The starting design was a nanobody, a single-domain antibody fragment of 119 residues, set against the serine/threonine-protein kinase PLK4 from Drosophila melanogaster, an enzyme best known for controlling centriole duplication. The target sequence shown may be only one domain of the protein. The structures and the binding effects described here were all calculated; none was measured.

Target, PLK4: GPMGQNIPIKRINVPEIGIATELSHGVVQVQFYDGSVVSVIPSMQGGGITYTQPNGTSTHFGKGDDLPFPVRDRVGQIPNIQLKLKTAPLLGS
Starting nanobody: EVQLQESGGGLVQAGGSLRLSCAASGRTDIITSVGWFRQAPGKEREFVAEILLFVDSTYYADSVKGRFTISRDNAKNTVYLQMNSLKPEDTAVYYCAAKVLGGNDYDYWGQGTQVTVSS

Folding the sequences together gives this model.
């Protein structure tokens, strides 16, 4: 069944930023208005983040990596987005 | 609230090294980022480095890349700035600062520690 898959369990619109989605295994994805995506990987799954450009090119940034400014700007917004996701209802509830 | 205290400043010859510490206390559970800033006399405060605590990712001003390293010790609620290959232009008061959940700005600041680099 779908409980073994990494499926969306929460989704919110974040004004002026984009759409944030929490997946069932704890990954948080934020799709920004420009089409870029930041995926936050839980520490139990290796940690770090993946940045996907609008053209589909992905780069992974691990612990201690220096972030380019556009990535750093987007990643810096994640803790507040995660706080908003905490109170969001589960999808299909 | 959050309190921050810098230490490790001092007088050092050009080419030398110093390590600054930023000890956090109070509501440390809500800190999301720690940054280092510096201010020379008569100049505006400038960004030096930051660490985003939830991923330990870092960002540096161009003027310090390759010479300075920001890091943290999870057990001690302490962030470090290792400063190598110091130059006279690095002379300033160094401040650590913190962002917290719910905010977008560095709202909490230490009192500063003086770094003086002699030629």
């Amino acid at each position: 069944g779908p409980m073994g898959q990494n499926i969306p369990i929460k989704r919110i619109n974040v004004p002026e930023i984009g759409i944030a989605t929490e997946l069932s295994h704890g990954v948080v994805q934020v799709q920004f208005y420009d089409g870029s995506v930041v995926s936050v990987i839980p520490s139990m799954q290796g940690g770090g983040i993946t940045y996907t450009q609008p053209n589909g090119t992905s780069t992974h940034f691990g612990k201690g990596d220096d972030l380019p400014f556009p990535v750093r700007d987007r990643v810096g917004q994640i803790p507040n987005i995660q706080l908003k996701l905490k109170t969001a209802p589960l999808l299909g509830s | 609230e959050v309190q921050l205290q810098e230490s490790g400043g001092g007088l050092v010859q050009a080419g030398g090294s110093l390590r600054l510490s930023c000890a956090a206390s109070g509501r440390t559970d809500i800190i999301t980022s720690v940054g280092w800033f510096r201010q020379a006399p008569g100049k505006e405060r400038e960004f030096v480095a930051e660490i985003l605590l939830f991923v330990d990712s870092t960002y540096y001003a161009d003027s310090v890349k390759g010479r300075f390293t920001i890091s943290r010790d999870n057990a001690k609620n302490t962030v470090y700035l290792q400063m190598n290959s110091l130059k006279p232009e690095d002379t300033a008061v160094y401040y650590c600062a913190a962002k917290v959940l719910g905010g977008n700005d560095y709202d909490y600041w230490g009192q500063g520690t003086q770094v003086t680099v002699s030629s």

Residues are numbered sequentially along each chain as shown, not by an antibody scheme. In the modelled complex, the nanobody sat on the target mainly through its second binding loop, CDR2. There E50 paired with the target's R72, L52 touched V75, and F54 lay against V40, I78 and P79. D56 met K63, S57 met L67, and Y59 rested on F69 and R72, while the backbone of T58 hydrogen-bonded to that of D65 and L67. CDR1 contributed T32, against P79. CDR3 contributed L101, also against P79, and a run of hydrogen bonds to N80 from G102, G103 and N104.

The first round tested L101->R in CDR3. The parent leucine made a nonpolar contact with the target's P79, and the mutation put a long, positively charged side chain in its place. Binding to the target after L101->R was predicted to be greatly reduced. The model did not settle on a reliable placement for the mutant, so no new contacts could be read. A likely reason is that a charged group gains little beside a nonpolar proline. The parent sequence stayed as it was.

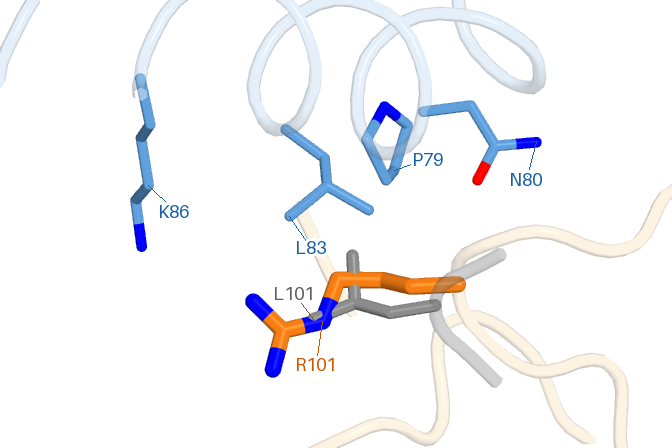
L101->R near target residues P79, N80, L83 and K86, with the old side chain in gray, the new one in orange and the target in blue. In every panel, a dashed line is a polar contact in that particular model; only those that persist from model to model count as bonds in the text.

The second round turned to CDR2 with D56->L. The parent aspartate lay against the target's K63, an acid beside a base, and leucine is similar in size but uncharged and nonpolar. The binder with D56->L was expected to bind the target far less avidly than the parent sequence. Its position on the target could not be modelled with confidence. Loss of the negative charge facing K63 is the probable cause. The parent was kept.

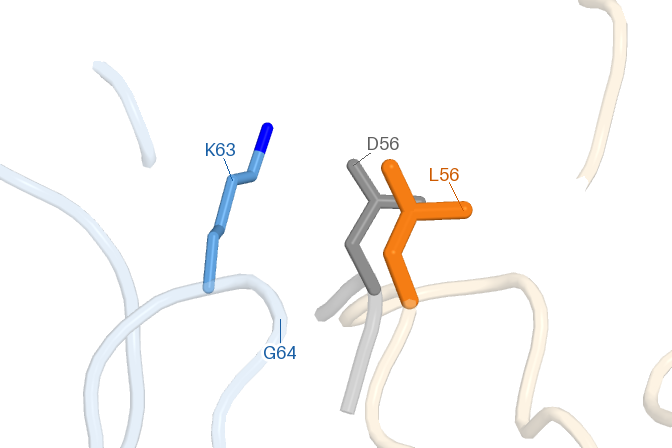
D56->L beside target residues K63 and G64.

The third round kept the same position and parent but tried D56->Y, which exchanged the small acid facing K63 for a large aromatic ring with a hydroxyl. In this model, D56->Y appeared to leave the binder much worse at binding the target. Again no dependable pose emerged. Tyrosine can still form polar contacts, but it is normally uncharged, so the missing acid may explain this result too. The parent did not change.

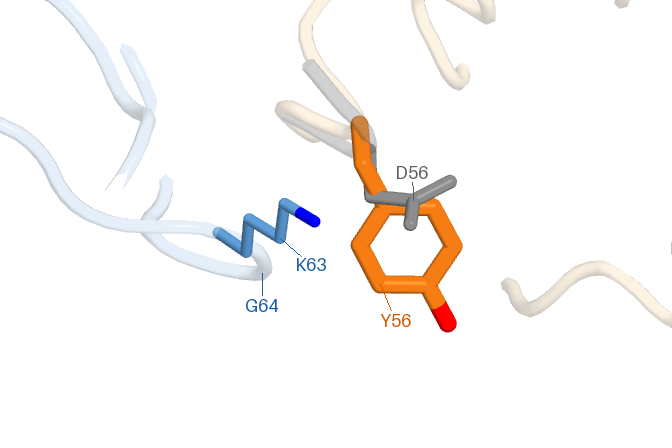
D56->Y beside target residues K63 and G64.

The fourth round moved to CDR3 with G103->L. The parent glycine had no side chain to offer; its backbone hydrogen-bonded to the target's N80. Leucine added a branched, nonpolar group there. In the G103->L mutant, target binding was predicted to be diminished, a plain loss rather than a drastic one. The mutant's contacts could not be assigned with any certainty. The added bulk may have disturbed the close backbone approach to N80. The parent sequence remained in place.

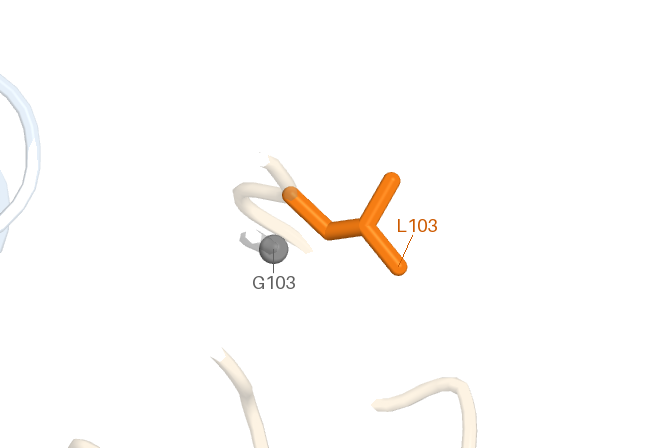
G103->L in CDR3, with no target residue close enough to be drawn.

The fifth round returned to position 56 with D56->N. Asparagine has nearly the shape of aspartate and is still polar, but it lacks the negative charge that faced the target's K63. The predicted annotation for the binder was that D56->N made it bind the target much worse. No trustworthy arrangement of the mutant was found. Because size and polarity were largely preserved, this mutation points most directly to the charge itself as what mattered beside K63. The parent was retained.

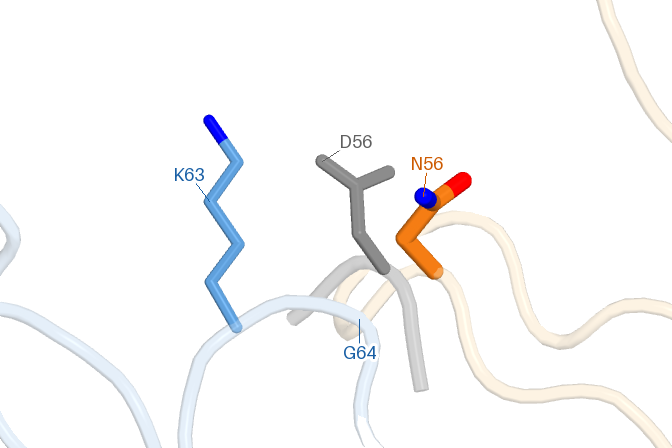
D56->N beside target residues K63 and G64.

The sixth round tested G102->F, next door to G103 in CDR3. The parent glycine also hydrogen-bonded through its backbone to the target's N80, and the mutation added a large aromatic ring. Binding to the target after G102->F was predicted to be greatly reduced. The model gave no secure position for the altered binder. As at G103, a bulky side chain probably interfered where the backbone needed to come close. The parent carried forward unaltered.

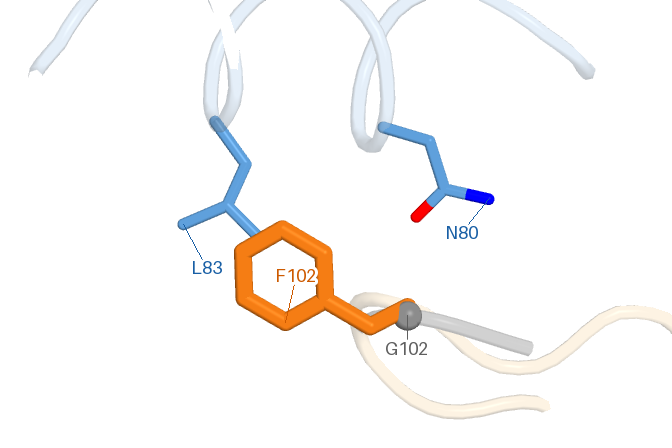
G102->F laid onto the earlier design's pose, near target residues N80 and L83.

The seventh round tested T58->Y in CDR2. The parent threonine held the target through its backbone, which hydrogen-bonded to the backbone of D65 and L67. Tyrosine brought a much larger side chain. The binder with T58->Y was expected to bind the target less avidly than the parent sequence. Here the contacts could be followed: Y58 lay against G64, but the backbone bonds to D65 and L67 were gone, and neighboring Y59 no longer touched F69. The larger side chain may have shifted this stretch of the loop, costing more than one new contact returned. The parent stood.

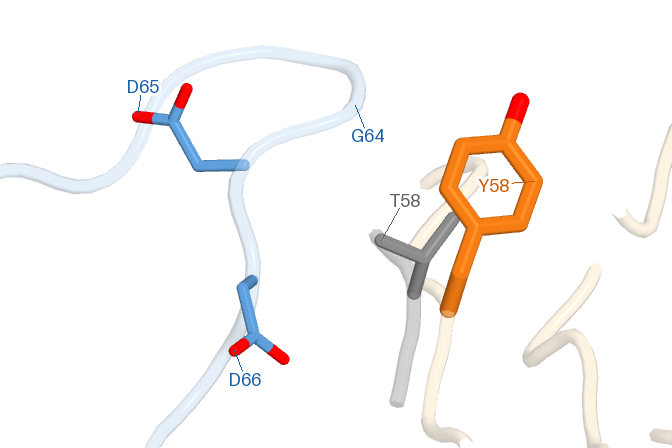
T58->Y near target residues G64, D65 and D66.

The eighth round tested F54->Y, a change that amounts to adding one hydroxyl group. The parent phenylalanine lay deep in CDR2's nonpolar contact, against the target's V40, I78 and P79. In this model, F54->Y appeared to leave the binder much worse at binding the target. How the mutant might sit was left unresolved. The polar hydroxyl was probably unwelcome among such nonpolar neighbors. The parent sequence was unchanged.

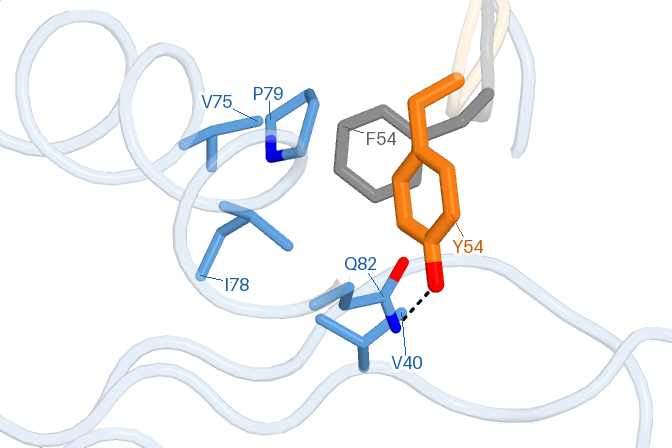
F54->Y among target residues V40, V75, I78, P79 and Q82.

The ninth round came back to CDR3 with G103->W, placing the largest natural side chain where the parent glycine's backbone bonded to the target's N80. In the G103->W mutant, target binding was predicted to be strongly diminished. The calculation offered no firm pose. Bulk is again the likeliest obstacle, consistent with the smaller loss predicted for leucine at this position. The parent was kept.

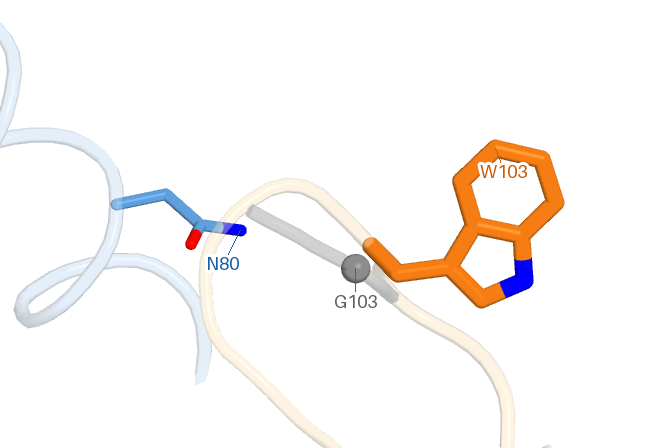
G103->W near target residue N80.

The tenth round tested S57->A in CDR2. The parent serine touched the target's L67, and alanine removed only its hydroxyl. The predicted annotation for the binder was that S57->A made it bind the target much better. A57 still touched L67. Around it, F54 gained I49 but lost V40, and V55 came to rest on G48 and G62. Removing a polar group beside a nonpolar leucine may have helped, although the neighboring shifts could account for part of the gain. The design with S57->A became the new parent sequence.

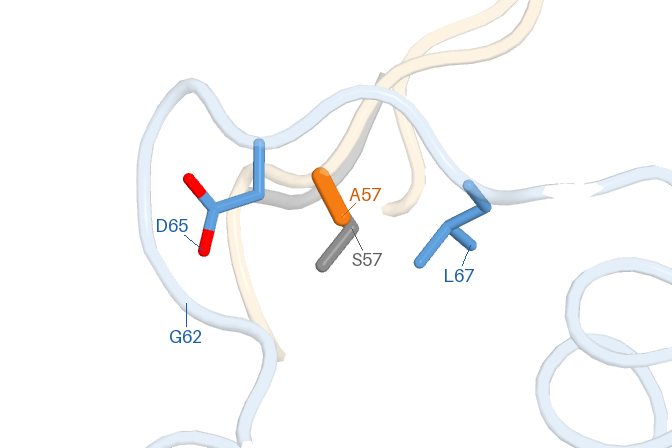
S57->A near target residues G62, D65 and L67.

The eleventh round, built on that new parent, tested Y59->L. The parent tyrosine, at the end of CDR2, lay on the target's F69 and R72; leucine kept a nonpolar side chain but gave up the ring and hydroxyl. Binding to the target after Y59->L was predicted to be greatly reduced. The mutant's placement was too uncertain to interpret. Leucine offers less surface than tyrosine to F69 and R72, which may be part of the reason. The parent, with A57, was retained.

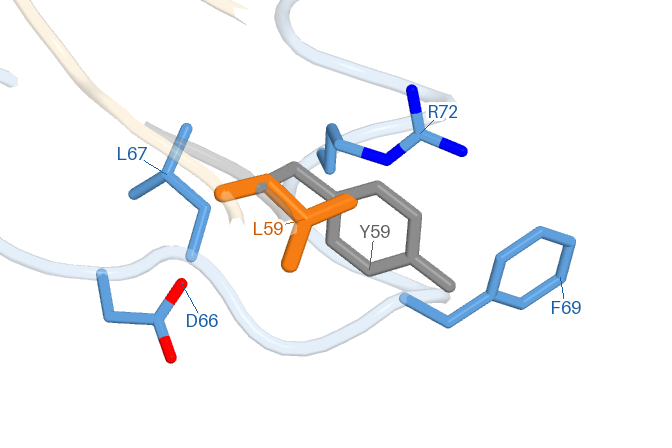
Y59->L near target residues D66, L67, F69 and R72.

The twelfth round tried Y59->W, which kept an aromatic side chain against F69 and R72 but made it larger. The binder with Y59->W was expected to bind the target far less avidly than the parent sequence. W59 still touched R72 but lost F69. Elsewhere, F54 exchanged I49 for V40, and V55 lost both its contact with G62 and its backbone hydrogen bond with K63. The bigger ring system seems to have fitted poorly, so aromatic character alone was not enough. The parent remained.

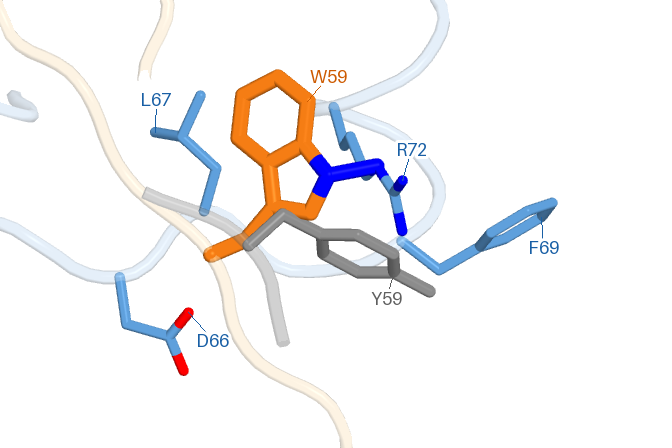
Y59->W near target residues D66, L67, F69 and R72.

The thirteenth round tested E50->D, at the start of CDR2. The parent glutamate formed a salt bridge with the target's R72, and aspartate carries the same charge on a side chain one carbon shorter. In this model, E50->D appeared to leave the binder worse at binding the target. The salt bridge survived, but F54 lost I49, and V55 lost G48 and G62. The shorter acid may have kept its partner only by shifting the loop. The parent was not replaced.

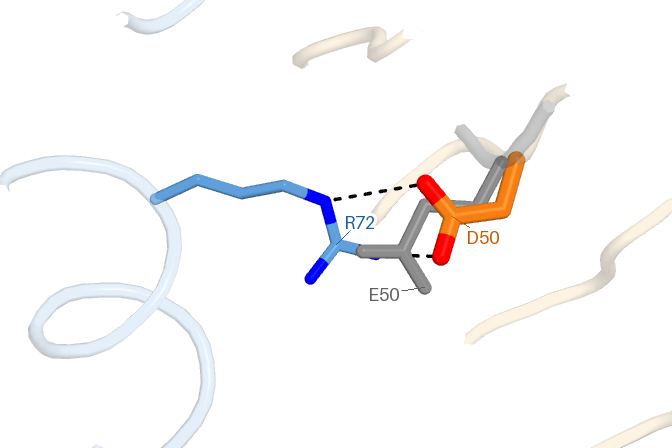
E50->D facing target residue R72.

The fourteenth round tested Y59->I, replacing the parent tyrosine on F69 and R72 with a branched, nonpolar side chain. In the Y59->I mutant, target binding was predicted to be diminished, a plain loss. Yet I59 kept both F69 and R72 and added L67; the one recorded loss was the backbone hydrogen bond between V55 and the target's K63. That loss may have contributed, but the contacts at position 59 do not themselves explain the result. The parent held.

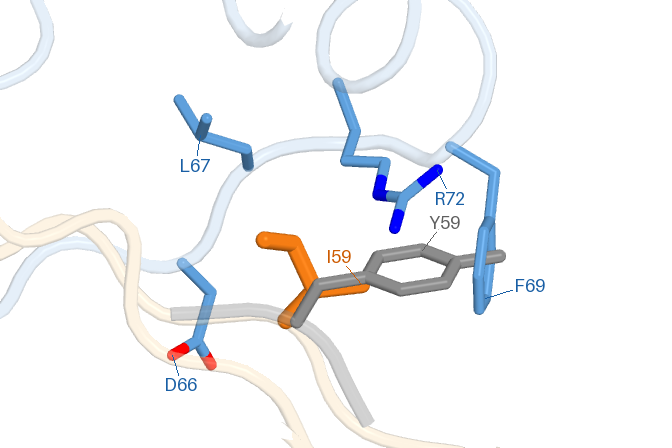
Y59->I near target residues D66, L67, F69 and R72.

The fifteenth round tested D107->A in CDR3. The parent aspartate had no steady contact with the target, and alanine removed its charge. The predicted annotation for the binder was that D107->A made it bind the target about the same. A107 made no steady contact either, and the only change noted was V55 losing G62. A residue standing clear of the target would be expected to matter little to it. With no clear gain, the parent stayed.

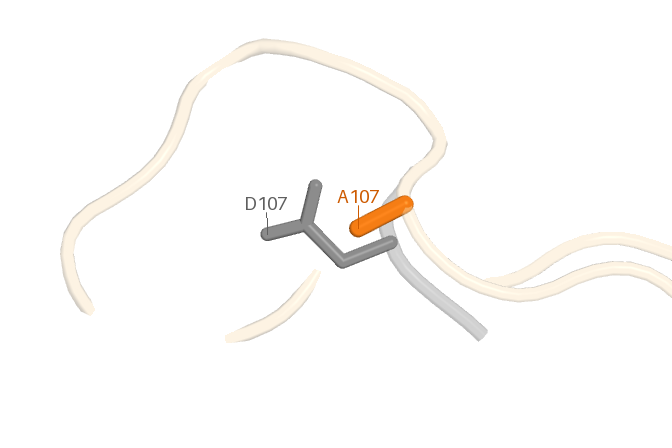
D107->A in CDR3, with no target residue close enough to be drawn.

The sixteenth round tested V55->Y, near the tip of CDR2. The parent valine touched the target's G48 and G62, and its backbone hydrogen-bonded to that of K63. Tyrosine is far larger and carries a hydroxyl. Binding to the target after V55->Y was predicted to be greatly reduced. No convincing pose was obtained. The site, lined by two glycines, probably had little room for a large ring. The parent went forward unchanged.

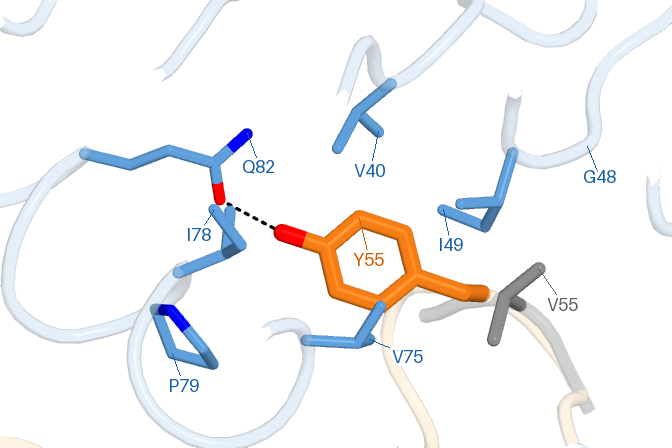
V55->Y near target residues V40, G48, I49, V75, I78, P79 and Q82.

The seventeenth round tested L52->F in CDR2. The parent leucine touched only the target's V75, and phenylalanine offered a larger, still nonpolar side chain. The binder with L52->F was expected to bind the target far more avidly than the parent sequence. F52 reached L67, R72 and G76 as well as V75, and F54 regained V40. The broader aromatic surface probably accounts for much of the gain. This design became the parent.

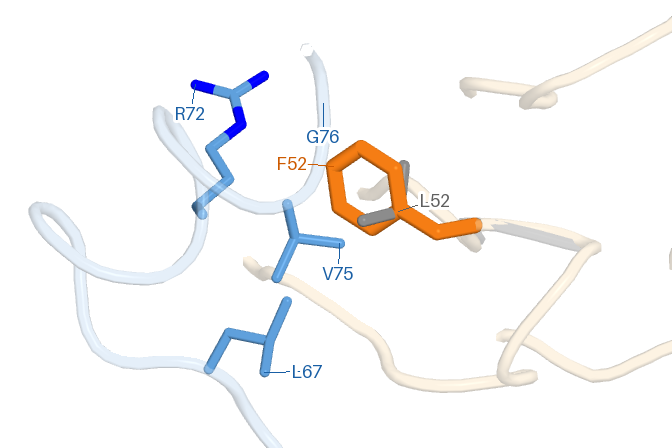
L52->F against target residues L67, R72, V75 and G76.

The best design overall therefore carried two mutations, S57->A and L52->F, and was predicted to bind far better than the starting nanobody.

Final nanobody: EVQLQESGGGLVQAGGSLRLSCAASGRTDIITSVGWFRQAPGKEREFVAEIFLFVDATYYADSVKGRFTISRDNAKNTVYLQMNSLKPEDTAVYYCAAKVLGGNDYDYWGQGTQVTVSS

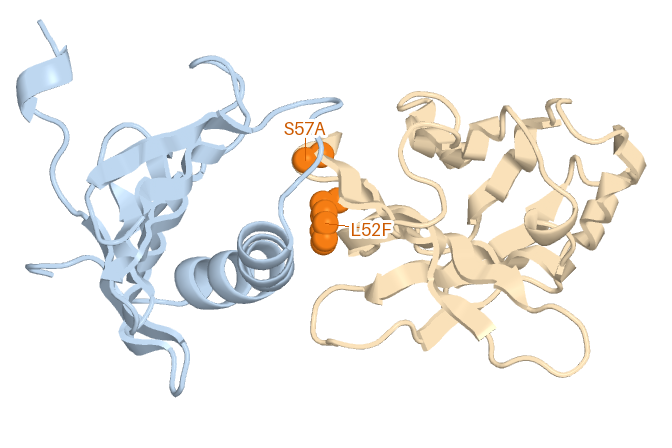
The whole final complex, with the target in pale blue, the binder in pale orange, and the side chains that differ from the start, A57 and F52, as orange spheres.

Taken together, the predictions favor a binder that meets this target mainly through CDR2. The surface formed by V40, I49, V75, I78 and P79 called for nonpolar side chains: phenylalanine at 54, without tyrosine's hydroxyl, and phenylalanine rather than leucine at 52, though that exchange was tried only with A57 present. Position 57, against L67, favored alanine over serine. Position 55, beside G48 and G62, favored valine over tyrosine.

The target's basic residues called for acids. At 56, facing K63, aspartate outperformed leucine, tyrosine and asparagine, so the negative charge is worth keeping. At 50, glutamate was favored over aspartate although both paired with R72, which suggests that length matters as well as charge. Position 59 favored tyrosine over leucine, isoleucine and tryptophan; neither a nonpolar side chain nor a larger aromatic one was an adequate substitute, and the contacts only partly show why.

Where the backbone does the holding, bulk is best avoided. Glycine was favored at 102 and 103, beside N80, and threonine over tyrosine at 58, beside D65 and L67. At 101, against P79, leucine was favored over a charged arginine. Position 107, away from the target, tolerated alanine and offers little leverage on binding.